# Changing a nanobody against an actinomycete ester cyclase

The target is an ester cyclase from Actinomycetes: MTASDSRPLVVADSPEARRGAEVVVDFFDRVLSARRDPAAAGEFIAEDFVDHDPAGDDAGPTGVIAKLGGLWTALPDGAYRLESVVAAADLVVTRSVLEARGVTVAFADFYRVREGRIAEHWHVVDAGELARQLAARAGDA

The starting nanobody, numbered sequentially: QVQLQESGGGLVQAGGSLRLSCAASGSKINIFFFTWYRQAPGKQREWVATMFMGFIEDYASSVEGRFTLSRDNAKNTVYLQMNSLKPEDTAVYYCNLDYSEGDYWGQGTQVTVSS

In silico complex, binder last:
Amino acid sequence: MTASDSRPLVVADSPEARRGAEVVVDFFDRVLSARRDPAAAGEFIAEDFVDHDPAGDDAGPTGVIAKLGGLWTALPDGAYRLESVVAAADLVVTRSVLEARGVTVAFADFYRVREGRIAEHWHVVDAGELARQLAARAGDA
Amino acid sequence: QVQLQESGGGLVQAGGSLRLSCAASGSKINIFFFTWYRQAPGKQREWVATMFMGFIEDYASSVEGRFTLSRDNAKNTVYLQMNSLKPEDTAVYYCNLDYSEGDYWGQGTQVTVSS
Repeated sequence: MTASDSRPLVVADSPEARRGAEVVVDFFDRVLSARRDPAAAGEFIAEDFVDHDPAGDDAGPTGVIAKLGGLWTALPDGAYRLESVVAAADLVVTRSVLEARGVTVAFADFYRVREGRIAEHWHVVDAGELARQLAARAGDA
Repeated sequence: QVQLQESGGGLVQAGGSLRLSCAASGSKINIFFFTWYRQAPGKQREWVATMFMGFIEDYASSVEGRFTLSRDNAKNTVYLQMNSLKPEDTAVYYCNLDYSEGDYWGQGTQVTVSS
């Protein structure tokens, strides 16, 4: 079995929620996991996309493509593993783990999905565990 | 090839401030996994602060509230603002960039905090 055969737990409370969850799962598969195709991000991101956790210099689908392209250039061994997805109405919440450069970082991400595209994003990161790994890494240096 | 150059170290009295800079050169890069470490004589290298993915910032408990990361994308430079400095902050400070082809380190800049 490959990593792609480890499907996330998906819980959705309606057909609308399930369609939203499927958009986000496909986004992870195409763009964030082993396939890591930043150009595909344009198929998933709304033109009026708002990221409530600001990151890049550009907005909309083009900005997301550029940000993710930069991410994978910086972290060539990096990939997200999607663990679980919970969806209700137009809100999709994921729990995932980024593995890159000898660290693991857990994320909870919140997506608003409208008309088959991601329109808004928030995230929560496990900063305490990242700090522990970095402290241990400093000692190994 | 990426090269890192620290600057901004020096001698300062306890309670004072310094701003360290780490400038990256050699190619245009996005700074996604950037860390400051420090090492005092006879001690192990200690993690100080990290900027991850350009927006996740975390700090060692010994410096939290006193030290602040920032960056200037146009200059490809990351800063460590160090306020309320204490003698125990005395160390050589190193910047580290984990990027693409490898793990890059600067040569270090000395910070000395006198009583």

All structures and outcomes here are computed, and none has been confirmed by experiment.

## F32Y/D98S/S100G

Q: Is predicted binding better after F32Y/D98S/S100G than in the template, the best design so far?

A: No, it's worse. In the template, binder Phe32 rests on target Gly70, Leu71 and Ala74, while binder Asp98 forms salt bridges with target Arg101 and Arg137. Serine lacks that charge, which may matter, but the mutant cannot be placed reliably.

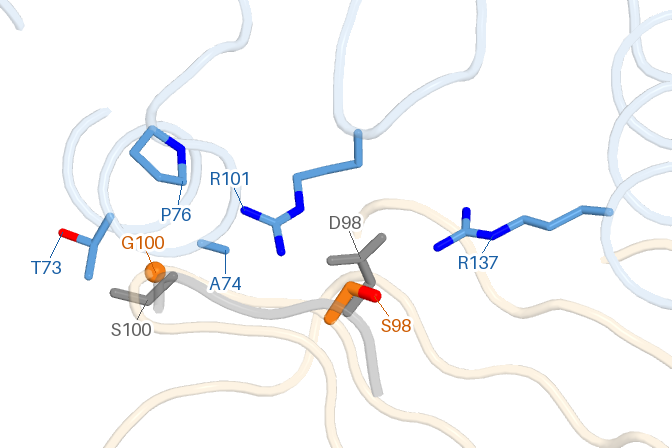
S100G and D98S, overlaid on the earlier pose near target Ala74, Arg101 and Arg137, with old side chains gray, new ones orange and target residues blue. Throughout, dashed lines are the polar contacts of just the one model drawn; the discussion ignores those that don't recur across predictions.

## D98E/E101Y

Q: Is the D98E/E101Y mutant predicted to bind more tightly than the template?

A: No, more weakly. Glutamate keeps Asp98's charge, and binder Glu101 has no steady contact to lose. With the new pose uncertain, the contacts offer no explanation.

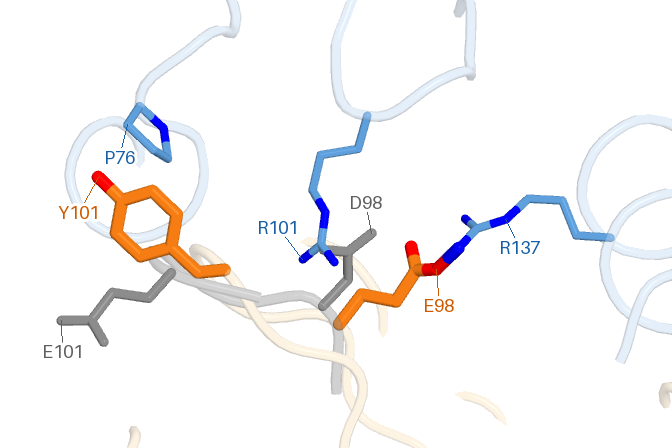
D98E and E101Y beside target Pro76, Arg101 and Arg137.

## F52D/D98N

Q: If we make F52D/D98N, do we lose predicted affinity?

A: Yes, it falls, and the pose is unreliable. Binder Phe52 lies against target Leu98, Val105 and Leu130, a greasy patch that probably suits aspartate poorly. Asparagine also removes the charge facing the target's arginines.

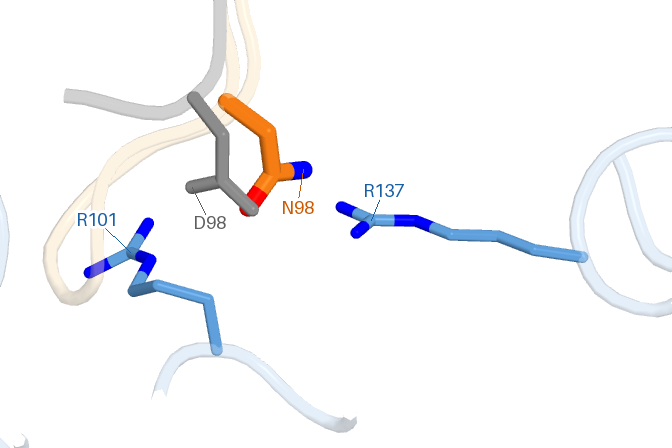
D98N, overlaid on the earlier pose near target Arg101 and Arg137.

## F32I/F52G/Y99F

Q: Is modelled binding better after F32I/F52G/Y99F, or not?

A: It's worse, with no dependable pose. Binder Tyr99, which touches target Ala74, loses only its hydroxyl, and position 32 stays hydrophobic. Glycine strips away Phe52's ring, plausibly leaving a cavity.

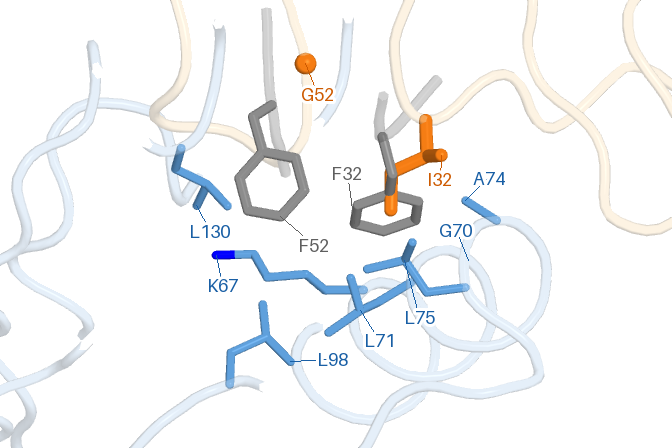
F32I and F52G near target Leu71, Ala74, Leu98 and Leu130.

## F32A/I56L/S100Y

Q: Should we expect F32A/I56L/S100Y to bind more tightly than the template?

A: No, predicted binding is weaker. Binder Ile56 contacts target Phe107 and Val125, and binder Ser100 hydrogen-bonds through its backbone to target Ala74 and Arg101. Tyrosine might crowd that close approach, though the mutant's placement is uncertain.

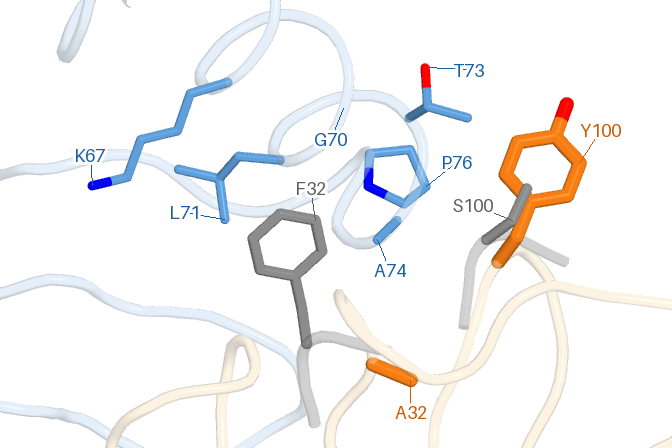
S100Y and F32A near target Gly70, Leu71, Ala74 and Pro76.

## F32Y/F52K/S100G

Q: Does F32Y/F52K/S100G cost us predicted affinity?

A: Yes, it drops. No trustworthy pose emerges, but lysine, like aspartate, would put a charge in Phe52's hydrophobic site. The starting design remains the template.

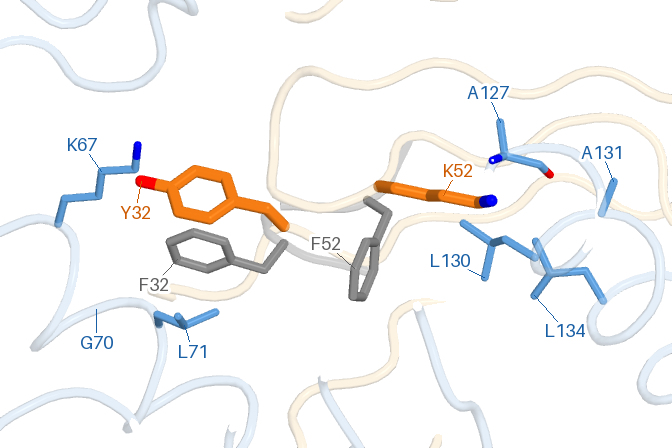
F32Y and F52K, overlaid on the earlier pose near target Gly70, Leu71, Leu130 and Leu134.

## F32V/E101Y/D103N

Q: Is computed binding better after F32V/E101Y/D103N?

A: Yes, far better, and this mutant becomes the template. Binder Val32 meets target Leu75 in place of Gly70, Leu71 and Ala74, and Tyr101 gains a contact with target Pro76. Binder position 103 remains peripheral.

Elsewhere, binder Asn30 hydrogen-bonds to the backbone of target Gly70, while binder Phe52 and Met53 reach target Val103 and Leu98, respectively. Ser100 loses its bond to target Arg101. A smaller residue 32 may let the loops settle, but isoleucine, alanine and E101Y all appear in weaker mutants, so the combination may matter.

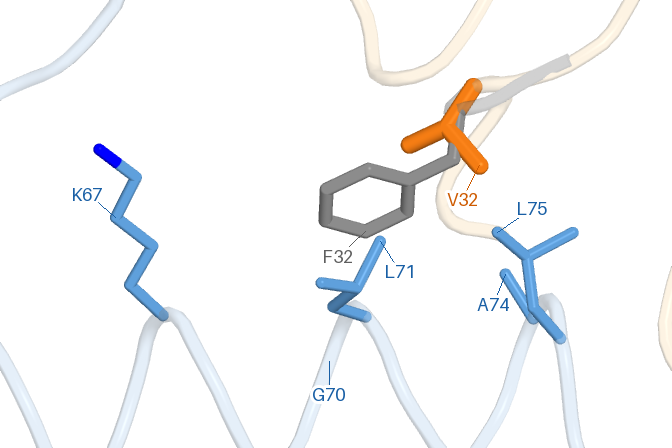
F32V near target Gly70, Leu71, Ala74 and Leu75.

## F55L/S100G/Y101K

Q: Is F55L/S100G/Y101K predicted to bind more tightly than the new template?

A: No, far more weakly. Binder Leu55 keeps target His123 but loses Phe107, and Lys101 only grazes target Pro76 and Arg101. Phe52 also loses target Val103. The lost packing seems to outweigh the backbone bond that Gly100 restores to target Arg101.

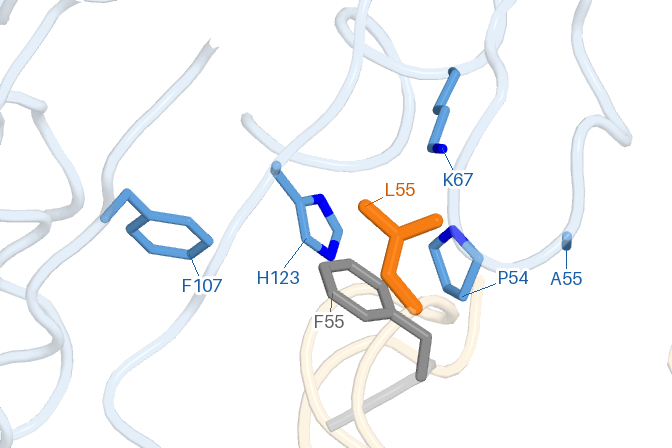
F55L beside target Phe107 and His123.

## F33Y/F55Y/D58N

Q: If we make F33Y/F55Y/D58N, does predicted affinity fall?

A: Yes, sharply, and the pose becomes doubtful. Binder Phe33 sits among target Leu75, Arg101, Val103 and Leu134, Phe55 against target Phe107 and His123, and Asp58 on target Ala131. The added hydroxyls may be hard to bury in these largely nonpolar sites.

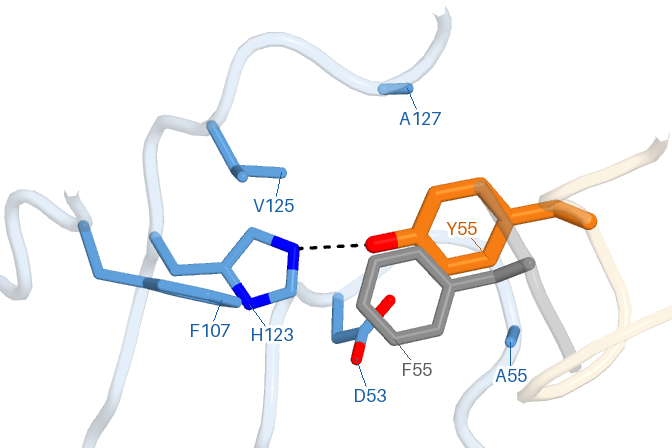
F55Y near target Phe107, His123 and Val125.

## M53W/Y99Q/Y101Q

Q: Is predicted binding better after M53W/Y99Q/Y101Q, or not?

A: It's much worse. Binder Trp53 adds target Leu75 and Tyr80 to methionine's partners, Leu71, Leu98 and Phe107. Gln99 trades packing on target Ala74 for a backbone hydrogen bond to Arg101, while Gln101 lets go of target Pro76 and Phe52 of target Val103. Losing both tyrosines may be costly, or tryptophan may crowd its site.

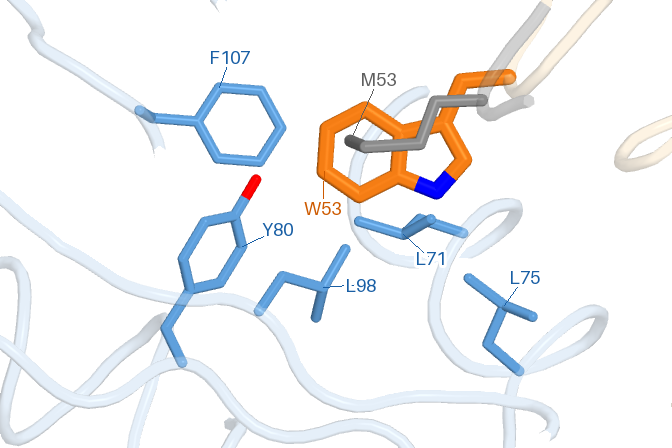
M53W among target Leu71, Leu75, Tyr80, Leu98 and Phe107.

## K28G/D98E/S100G

Q: Does K28G/D98E/S100G bind more tightly than the template in the prediction?

A: Yes, and it becomes the template. Binder Glu98 keeps both salt bridges, and Gly100 holds target Ala74 while adding a backbone bond to target Arg101. Neither residue at binder position 28 makes steady contact. Binder Ile56 swaps target Phe107 for Leu130, and Phe52 loses target Val103.

The added bond may help, but D98E and S100G also occur in weaker mutants, so neither earns sole credit.

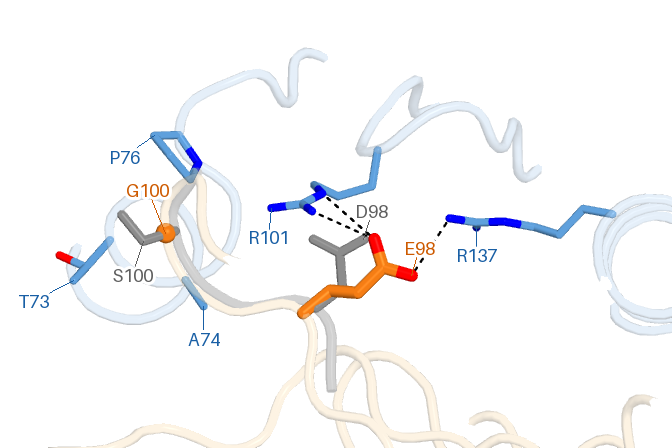
D98E and S100G near target Ala74, Arg101 and Arg137.

## F33T/E98N/Y101Q

Q: If we make F33T/E98N/Y101Q, do we lose modelled affinity?

A: Yes, a great deal, and no reliable pose remains. The binder gives up Phe33's ring against target Val103 and Leu134, Glu98's charge beside the arginines, and Tyr101's ring on target Pro76. Any of these losses could be responsible.

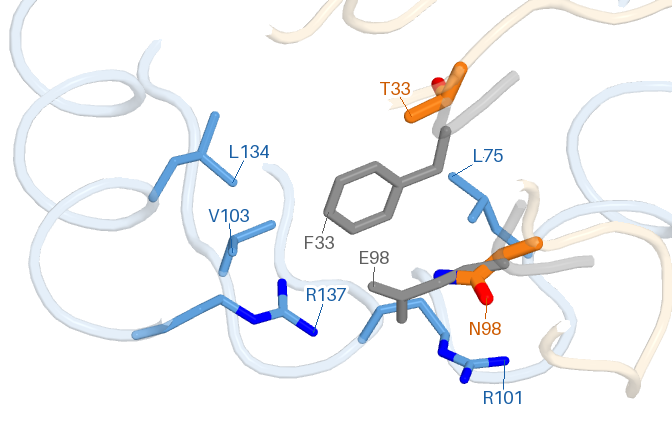
E98N and F33T, overlaid on the earlier pose near target Arg101, Val103, Leu134 and Arg137.

## T50A/M53F/Y99T

Q: Is computed binding better after T50A/M53F/Y99T?

A: No, it's far worse, with an uncertain pose. Shrinking binder Thr50 and Tyr99 may loosen packing on target Leu134 and Ala74, respectively. Phenylalanine, like tryptophan, may be too bulky in place of Met53.

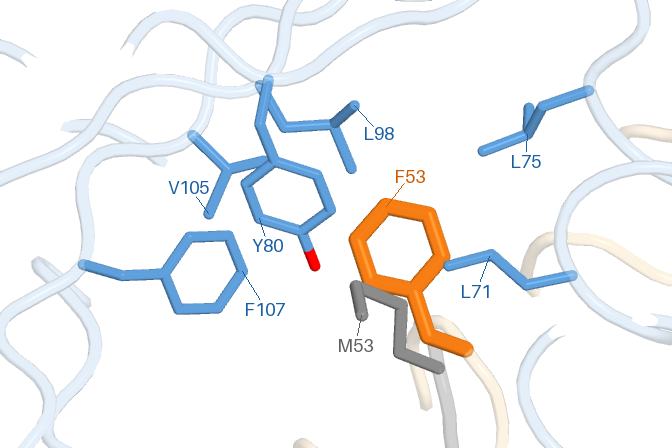
M53F near target Leu71, Leu98 and Phe107.

## E98W/Y99W/G102D

Q: Is E98W/Y99W/G102D expected to bind more tightly than the template?

A: No, predicted binding is far weaker. Binder Trp98 still touches target Arg101 but forms neither salt bridge, while Trp99 keeps target Ala74. Asp102 loses glycine's backbone bond to target Arg101. Binder Met53 and Ile56 also lose target Leu98 and Leu130, respectively. Packing alone seems a poor substitute for those polar bonds.

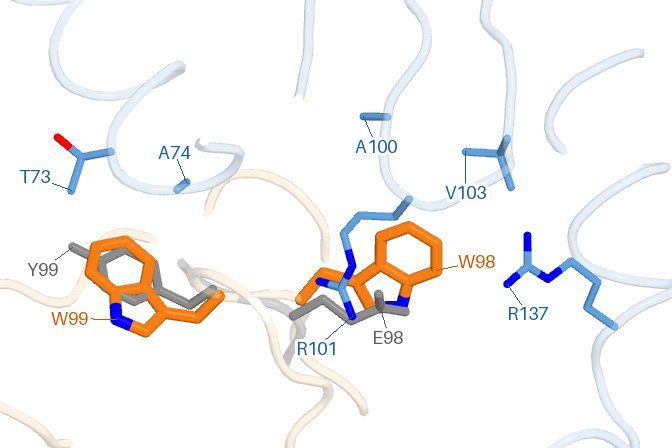
E98W and Y99W near target Ala74, Arg101 and Arg137.

## M53L/D58V

Q: If we make M53L/D58V, do we lose predicted affinity?

A: No, we gain it, and the mutant becomes the template. Binder Leu53 keeps target Leu98 and Phe107 but releases Leu71. Val58 gives up aspartate's hydrogen bond to the backbone of target Ala131, keeps its packing on Ala127 and Ala131, and adds Leu130. Binder Phe52 regains target Val103, and Ile56 returns from target Leu130 to Phe107. Valine plausibly suits this nonpolar helix face, though the two changes are not tested separately.

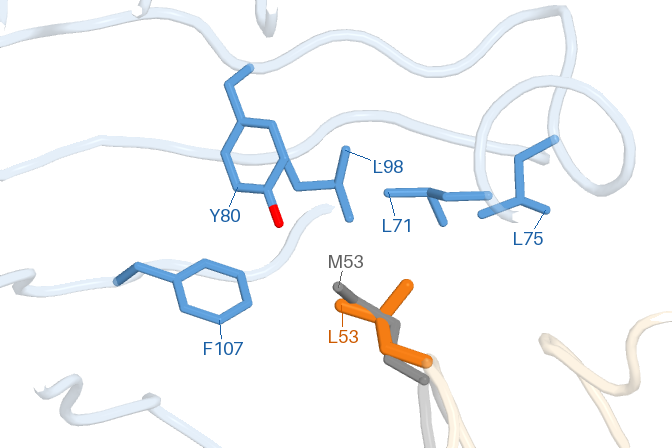
M53L near target Leu71, Leu98 and Phe107.

## The overall best

The best design carries K28G/F32V/M53L/D58V/D98E/S100G/E101Y/D103N. It has a confidently modelled interface and is predicted to bind far better than the start.

Its sequence: QVQLQESGGGLVQAGGSLRLSCAASGSGINIVFFTWYRQAPGKQREWVATMFLGFIEVYASSVEGRFTLSRDNAKNTVYLQMNSLKPEDTAVYYCNLEYGYGNYWGQGTQVTVSS

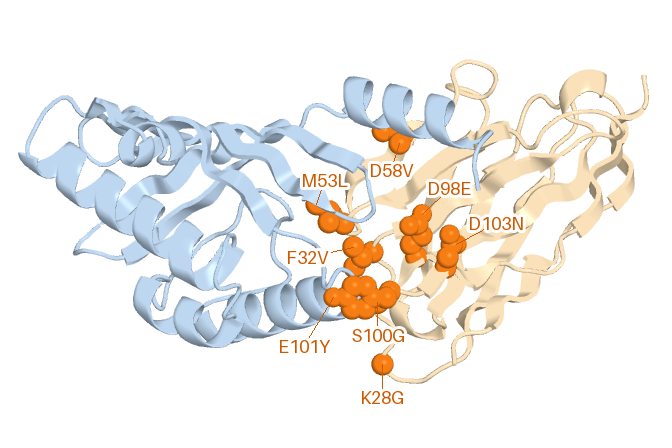
The final complex, with the target pale blue, the binder pale orange and side chains that differ from the start as orange spheres.

## What this target wants

The predictions favor broad hydrophobic cover. Binder Phe33 and Phe52 pack around target Leu75 and Val103, while Leu53, Phe55 and Ile56 gather at target Phe107. Binder Val58, Trp47, Thr50 and Tyr37 line the target's helical surface from Ala127 to Ala138, and compact Val32 fits against target Ala74 and Leu75.

In CDR3, they favor an acidic residue 98 facing target Arg101 and Arg137, tyrosines at 99 and 101 on target Ala74 and Pro76, and glycines at 100 and 102 making backbone hydrogen bonds.

They argue against a neutral residue at binder position 98, charge or glycine at 52, aromatic bulk at 53, and replacing Phe33, Phe55 or either CDR3 tyrosine. Every mutant combines changes, so these preferences remain inferences.